# Antibody substitutions against Streptomyces ZapA

An arginine on a helix of the Streptomyces cell division protein ZapA sat against the CDR-H3 loop of the starting antibody Fv. Around it lay more arginines, an alanine-rich helical stretch and a loop bearing an isoleucine. All structures and binding outcomes here were computed, and none was measured.

Target sequence: MTEQPKPQTDTGTDPRPIDVAQVDEDSDWALQIRFNVPDRPEIDDRLLRLTGALNLLVREGLAENNPEARALYRAAYVLLGHQGVERTDAQAYEHVRALARVARTFAALYRRR

Starting Fv: VH: DVQLKQSGPGLVQPSQSLSITCTVSGFSLTRYQVHWVRQSPGKGLEWLGVIDTNGNTAYNAAFISRLTISKDNSKSQVFFKMNSLQANDTGIYYCGRSYLDSPMDYWGQGTSVTVSS VL: DIQMTQTTSSLSASLGDRVTISCRASQDVQYVLNWYQQKPDGTVKLLIYYADLLESGVPSRFSGSGSGTDYSLTISNLEQEDIATYFCQQNKNYPWTFGGGTKLEIK

Predicted starting complex, target first:
């Protein structure tokens, strides 16, 4: 870590700062204009990272100062609740794109803190 | 300051081509997509197409046979060309920026296009 | 294609009023729905994105709500500058599609 993350009060169990640059990169990949479904291993790698990042971003309470942000939290909880669902390649691609939209929105709020 | 400034002819003869240039400032075409939307009395707002950061395009199926969107990143310009205009193509044509599939947060001023009969 | 419907094409209200503009999608848009303001001079401005997030610089008297196929824009404490046409739009799927607009006049 070279750019100083916001200090945490519990450094013994302090998770690393949320990697919003990685969220942006995975979201950029997911939301590109494409004509074909990408290779499934790539989808799965991006999905794993975005899911992990979204779990952390949701717990930060980033939109609590905006009482109208209920849609973003509802969308996040629905997407996170679909863990373990078996998917076709096309369904997995749609899922990673939906997850990317939500995660980048949370990441933008996190960056403004 | 973010701005999209549109140019191009306002009066077009039937069967002719429409060309509009969207010149952007305050942001880079390597980081933002540009979408095109038109507004007409008969069909309201219609999405026409998009050019992304890499130059890839997607078009509304109703226009794909006669619409080309291109850009020049170094000149900060996006080019809209639509062929074979008819009377029902009369309307106001807008460009707008989008960060990856996001809604259009800034719109051009619009180009009013009249296709005379 | 996802069709967007605003059944109210025009609306008249008084300064200080609270108005609600409705928008219905032909299928679930999963909150991927936005609201735009078009002023009489043709300028267009994003107000609300992702169903209920307020765009930067937009007054807090604007708010969005809804889920699934049914969404709303609420404008509280109407001001003279709110004379405009309001459009909903989905960006879940290409082609992006817009509602027919609701023209707001202040009497």
């Amino acid at each position: 870590m070279t750019e100083q993350p916001k200090p945490q009060t519990d450094t013994g169990t302090d998770p690393r700062p949320i990697d919003v640059a990685q969220v942006d990169e995975d979201s950029d990949w997911a939301l590109q204009i494409r004509f074909n479904v990408p290779d499934r291993p790539e989808i799965d790698d991006r999905l794993l990272r975005l899911t992990g990042a979204l779990n952390l971003l949701v717990r930060e309470g980033l939109a609590e100062n905006n009482p109208e942000a209920r849609a973003l939290y509802r969308a996040a909880y629905v997407l996170l609740g679909h863990q373990g669902v078996e998917r076709t390649d096309a369904q997995a691609y749609e899922h990673v794109r939906a997850l990317a939209r939500v995660a980048r929105t949370f990441a933008a709020l996190y960056r403004r803190r | 300051d973010v701005q999209l400034k549109q140019s191009g002819p306002g009066l077009v003869q039937p069967s002719q081509s429409l060309s509009i240039t969207c010149t952007v400032s305050g942001f880079s075409l390597t980081r933002y997509q540009v979408h095109w939307v038109r507004q007409s009395p008969g069909k309201g707002l219609e999405w026409l197409g998009v050019i992304d950061t890499n130059g890839n395009t997607a078009y509304n199926a109703a226009f794909i046979s006669r619409l080309t969107i291109s850009k020049d990143n170094s000149k900060s310009q996006v080019f809209f060309k639509m062929n074979s205009l008819q009377a029902n193509d009369t309307g106001i044509y807008y460009c707008g920026r989008s960060y990856l599939d996001s809604p259009m947060d800034y719109w051009g001023q619009g180009t009013s296009v009249t296709v005379s009969s | 294609d996802i069709q967007m419907t605003q059944t109210t094409s025009s609306l008249s209200a008084s300064l200080g009023d609270r108005v609600t503009i409705s928008c219905r999608a032909s299928q679930d848009v999963q909150y991927v729905l936005n609201w735009y303001q078009q002023k009489p001079d043709g300028t267009v401005k994003l107000l609300i994105y992702y169903a209920d997030l307020l765009e930067s610089g937009v007054p807090s008297r604007f708010s969005g709500s809804g889920s699934g196929t049914d969404y709303s824009l609420t404008i509280s404490n109407l001001e003279q500058e709110d004379i405009a046409t309001y459009f909903c739009q989905q960006n879940k799927n290409y082609p992006w599609t817009f509602g027919g607009g609701t023209k707001l006049e202040i009497k």

H: and L: mark the antibody's heavy and light chains, and residues without a prefix belong to ZapA. Numbering is sequential along each chain. Each round tested one substitution on the working design, the best up to that point.

## CDR-H3 and CDR-L1 at the helices

In round 1, H:S102K was worth a look because it sharply impaired predicted binding. The CDR-H3 serine had formed a hydrogen bond with R104, whereas the lysine variant could not be placed reliably on the target. Setting one positive charge beside another probably caused repulsion.

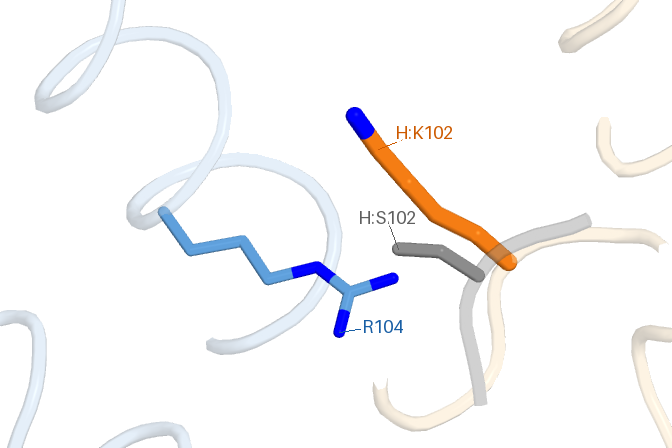
H:S102K near R104, with the old side chain in gray, the new one in orange and target residues in blue. Each close-up shows one of several predicted models, with close polar atoms joined by dashes; the text counts only contacts that most of the models share.

The H:Y99M variant of round 2 was expected to bind far less tightly than the working design. This CDR-H3 tyrosine had hydrogen-bonded to R104 through its backbone, and the variant had no dependable bound structure. Methionine offers the same backbone, so that contact alone did not explain the loss.

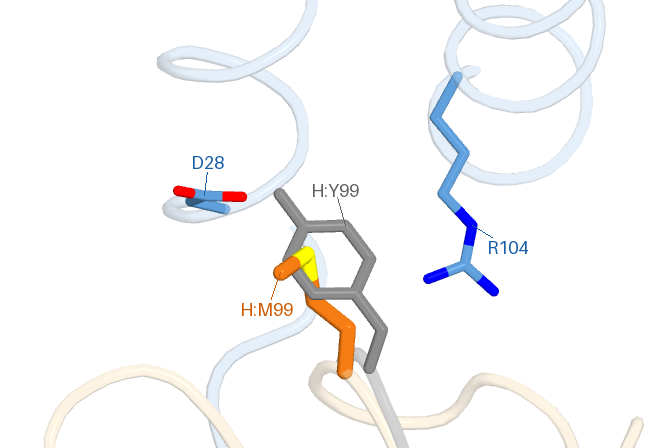
H:Y99M, overlaid on the earlier design's pose, with D28 and R104.

Round 3 examined L:Y31D, and the computed result was a large loss. The CDR-L1 tyrosine had lain across A71, R74 and A75, while the aspartate variant found no convincing position. Despite the nearby arginine, a short, charged side chain was probably a poor cover for the alanines.

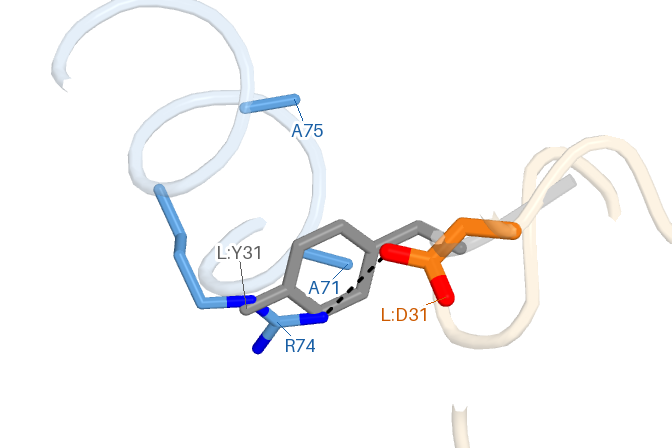
L:Y31D with A71, R74 and A75.

In round 4, H:S102R greatly weakened predicted binding. It replaced the serine's hydrogen-bonding hydroxyl with another long, positive group near R104, and the binding geometry became uncertain. As with lysine, charge repulsion and crowding were plausible causes.

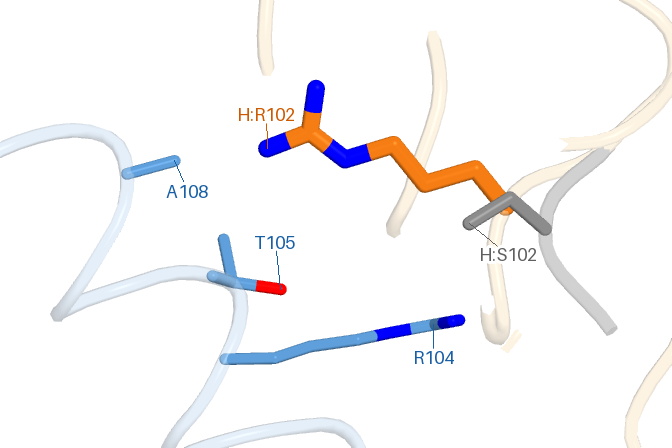
H:S102R, overlaid on the earlier design's pose, with R104, T105 and A108.

## The I33 loop and the arginine and alanine patches

The H:V50P variant of round 5 was predicted to bind about as well as the working design. Proline, also compact and nonpolar, kept this CDR-H2 position against I33, and H:N56 joined it there. However, R101 lost its salt bridge with H:D101 and its contact with L:V32. Valine was retained.

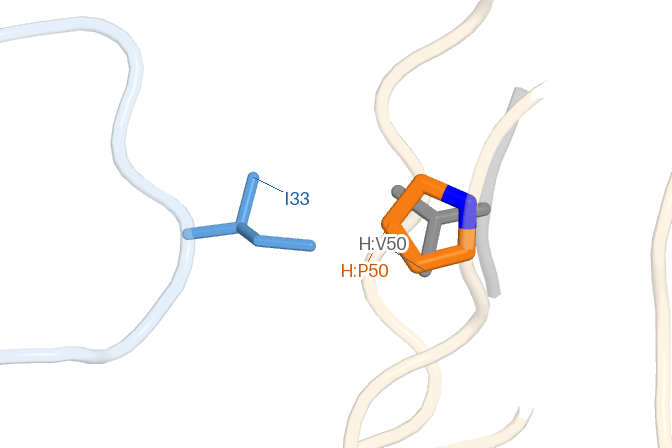
H:V50P beside I33.

Round 6 tested L:V32F, which gave a steep drop in modelled binding. The CDR-L1 valine had rested against R101, but no trustworthy complex emerged with phenylalanine. A rigid ring may have been too bulky for the space.

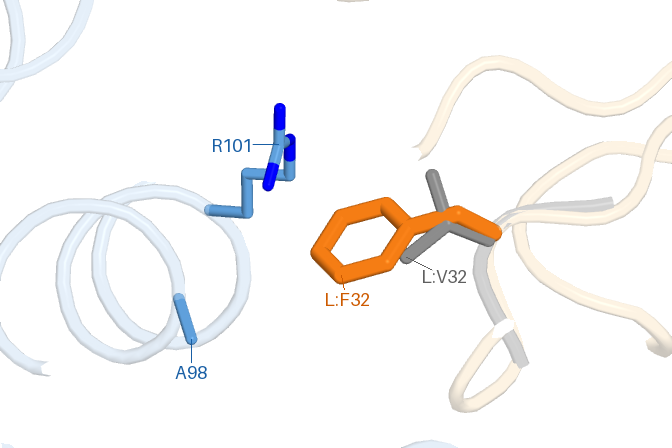
L:V32F, overlaid on the earlier design's pose, with A98 and R101.

In round 7, L:L53F severely impaired predicted binding. The CDR-L2 leucine had touched A69, and the variant's placement was unreliable. Phenylalanine is also hydrophobic, which suggested that shape mattered here as well as nonpolar character.

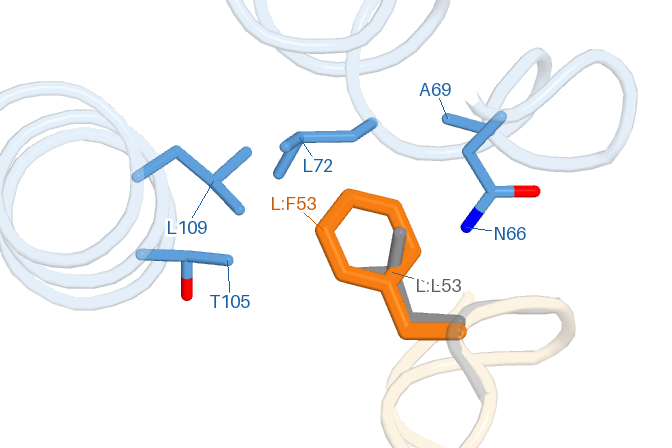
L:L53F, overlaid on the earlier design's pose, with N66, A69, L72, T105 and L109.

The H:D101E variant of round 8 was expected to bind much more weakly. The CDR-H3 aspartate had formed salt bridges with R97 and R101, and glutamate yielded no well-defined complex. Because the charge was unchanged, the extra methylene probably put the carboxylate in the wrong place.

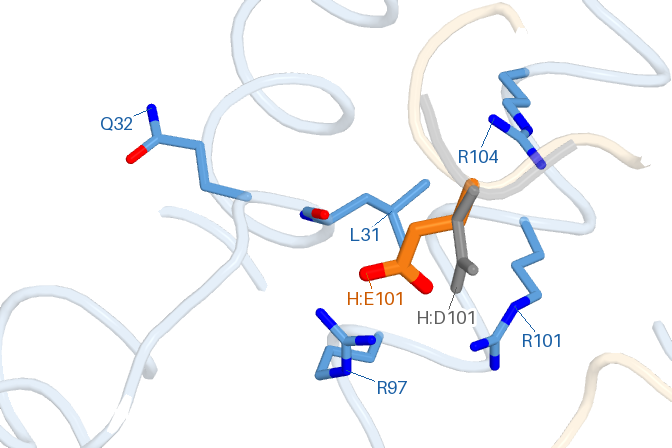
H:D101E, overlaid on the earlier design's pose, with L31, Q32, R97, R101 and R104.

For L:L53E in round 9, the computed result was a large loss. Leucine's contact with A69 gave way to an uncertain binding mode, perhaps because a carboxylate suited neither that alanine nor the neighboring E68. Together with round 7, this pointed to a need for a medium-sized aliphatic side chain.

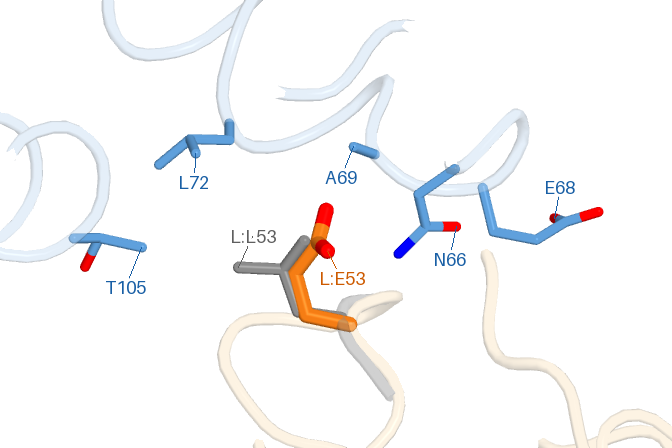
L:L53E, overlaid on the earlier design's pose, with N66, E68, A69, L72 and T105.

## R104, Q32 and the light-chain framework

In round 10, H:S102D was worth a look because it improved predicted binding. The serine's hydrogen bond to R104 became a salt bridge, and L:Y50 gained contact with R101. The backbone hydrogen bonds from H:Y99 to R104 and from L:K92 to R101 disappeared. Charge pairing apparently outweighed them, consistent with the poor showing of lysine and arginine here. H:S102D entered the working design.

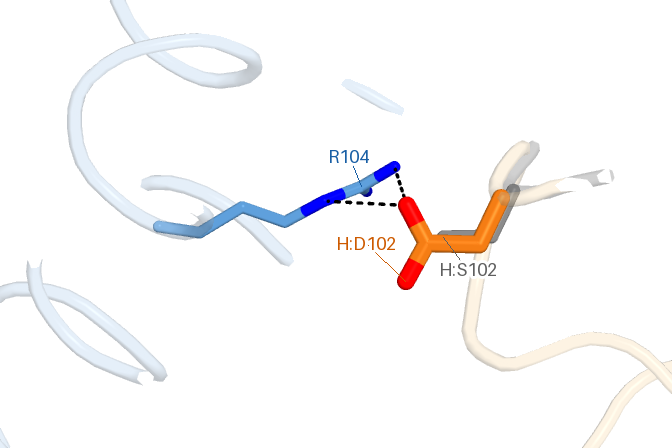
H:S102D beside R104.

The H:Q33F variant of round 11 was predicted to bind more tightly than this new working design. The CDR-H1 glutamine had made no lasting contact, whereas phenylalanine settled against Q32. In CDR-H2, H:T53 gained a hydrogen bond to Q32 and H:D52 one to the I33 backbone, although H:Y99 lost one to D28. The ring may have steadied the target loop against these polar partners. H:Q33F was carried forward with H:S102D.

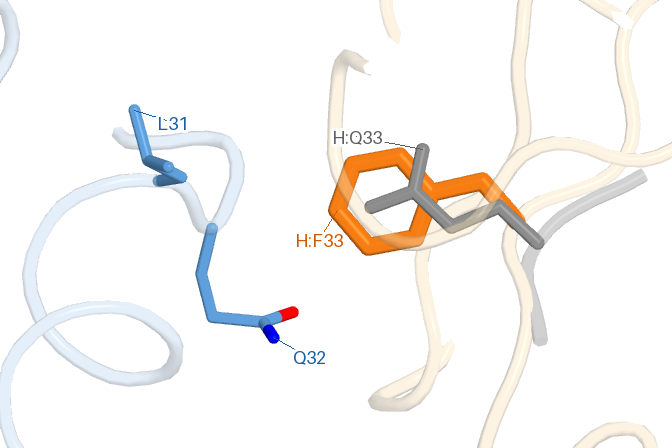
H:Q33F with L31 and Q32.

Round 12 examined L:Y49G and found a large loss in computed binding. This framework tyrosine had only grazed T105 and R112, and glycine made no sustained contact. The antibody shifted on the target, separating L:Y50 from A71 and L72, and H:D101 from L31. The tyrosine probably supported the neighboring binding loops.

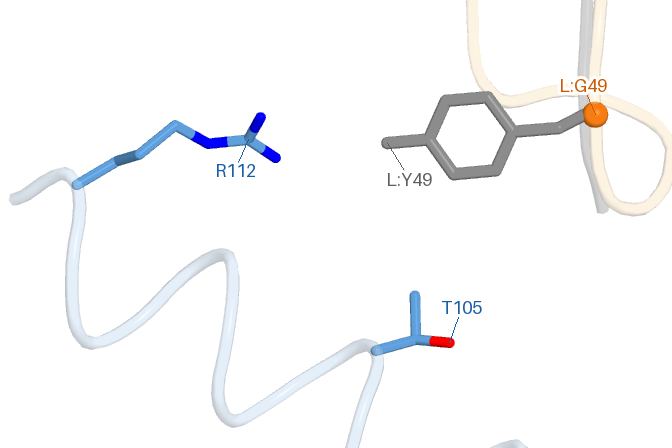
L:Y49G with T105 and R112.

In round 13, H:D102G reduced predicted binding. The salt bridge to R104 dwindled to a faint contact, and L:Y50 left R101. The backbone hydrogen bond from H:Y99 to R104 returned but evidently did not compensate. Glycine adds neither bulk nor charge, so the loss suggested that aspartate contributed an attraction of its own.

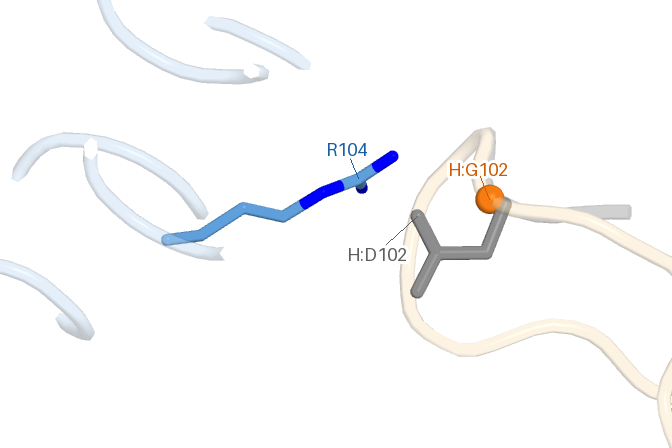
H:D102G beside R104.

## Light-chain loops and heavy-chain contacts around the site

The L:Y31F variant of round 14 was expected to match the working design. Phenylalanine covered A71, R74 and A75 as tyrosine had, and L:L53 gained contact with L109. Set beside the aspartate result, this implied that the ring mattered and the hydroxyl was dispensable. Tyrosine stayed.

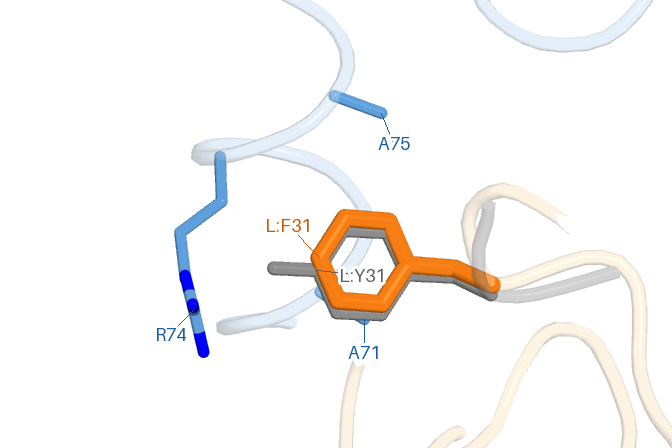
L:Y31F with A71, R74 and A75.

Round 15 tested L:V32M, and the modelled result was near parity. Methionine kept the contact with R101, and H:D101 nestled against that arginine too. Meanwhile L:Y50 lost R101 and H:V50 lost I33. A flexible chain could presumably fit where the phenylalanine ring had not, but valine was kept.

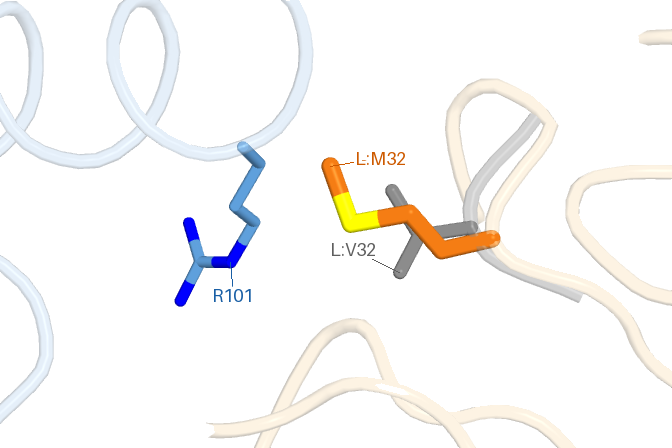
L:V32M beside R101.

In round 16, L:D52L drastically weakened predicted binding. The CDR-L2 aspartate had touched A71 and hydrogen-bonded to its backbone, and the leucine variant had no credible placement. A hydrocarbon side chain cannot make that bond and may have left the backbone group without a partner.

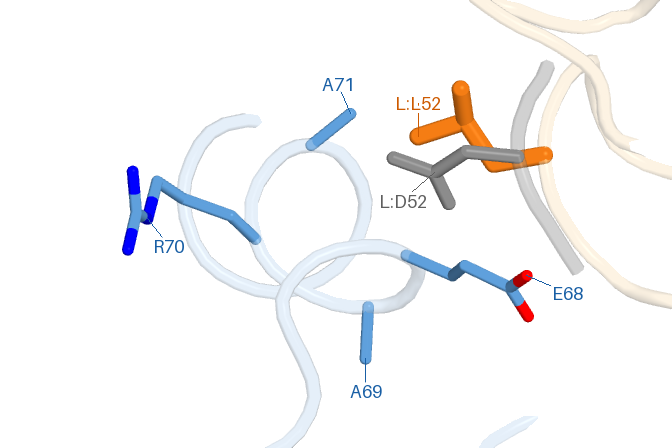
L:D52L with E68, A69, R70 and A71.

The H:Y99N variant of round 17 was predicted to bind about as tightly as the working design. Asparagine replaced the tyrosine's packing against R104 with a hydrogen bond, and L:L53 reached L109. Tyrosine and asparagine both carry a hydrogen-bonding group that methionine lacks, which might explain the pattern, although methionine was tested in an earlier design. Tyrosine remained.

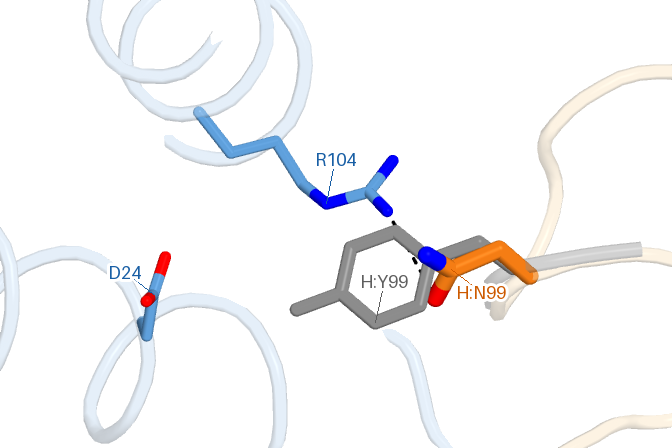
H:Y99N with D24 and R104.

For H:F33K in round 18, the computed result was a large loss. Lysine traded the ring's contact with Q32 for a hydrogen bond to the L31 backbone. The L:K92 backbone regained its bond to R101 and L:Y94 met I33, but H:T53 lost its bond to Q32, H:V50 left I33 and L:Y50 left R101. Like the original glutamine, a flexible polar chain seemed to support this loop less well than a ring.

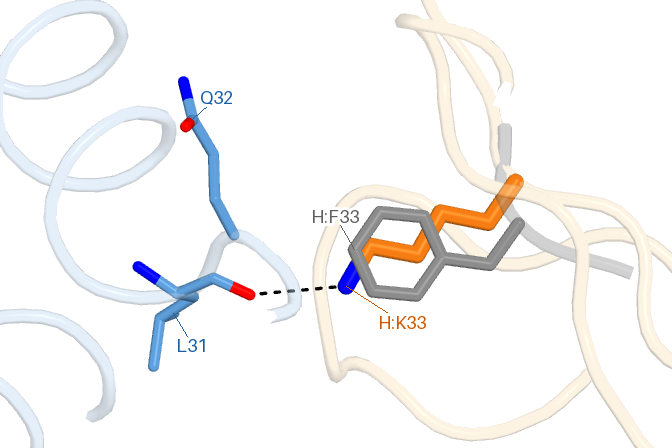
H:F33K with L31 and Q32.

## The interface as a whole

The best design was H:Q33F/H:S102D. It was predicted to bind far better than the starting Fv, and its interface was modelled with confidence.

Final Fv: VH: DVQLKQSGPGLVQPSQSLSITCTVSGFSLTRYFVHWVRQSPGKGLEWLGVIDTNGNTAYNAAFISRLTISKDNSKSQVFFKMNSLQANDTGIYYCGRSYLDDPMDYWGQGTSVTVSS VL: DIQMTQTTSSLSASLGDRVTISCRASQDVQYVLNWYQQKPDGTVKLLIYYADLLESGVPSRFSGSGSGTDYSLTISNLEQEDIATYFCQQNKNYPWTFGGGTKLEIK

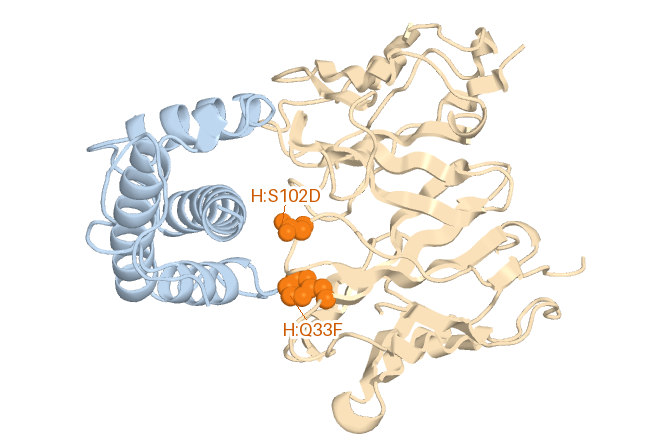
The final complex, with ZapA in pale blue, the Fv in pale orange and the side chains that differ from the start as orange spheres.

At the arginines, the predictions favored short acidic side chains. In the final model, H:D102 paired with R104 and H:D101 with R101 and R104, while H:L100 lay against D28, L31 and R104. Tyrosine or asparagine suited H:99, and valine or methionine suited L:32.

At the target loop, they favored an aromatic ring at H:33 against Q32, with CDR-H2 supplying hydrogen bonds and compact nonpolar contacts around I33. On the alanine-rich stretch, they favored a ring at L:31, aspartate at L:52 and leucine at L:53. L:Y50, which was never varied, spanned this patch and R101, with L:Y49 as a likely support.

The predictions argued against positive charge at H:102 or H:33, a longer acid at H:101, methionine at H:99, phenylalanine at L:32 or L:53, and acids at L:31 or L:53. They also disfavored leucine at L:52 and glycine at H:102 or L:49.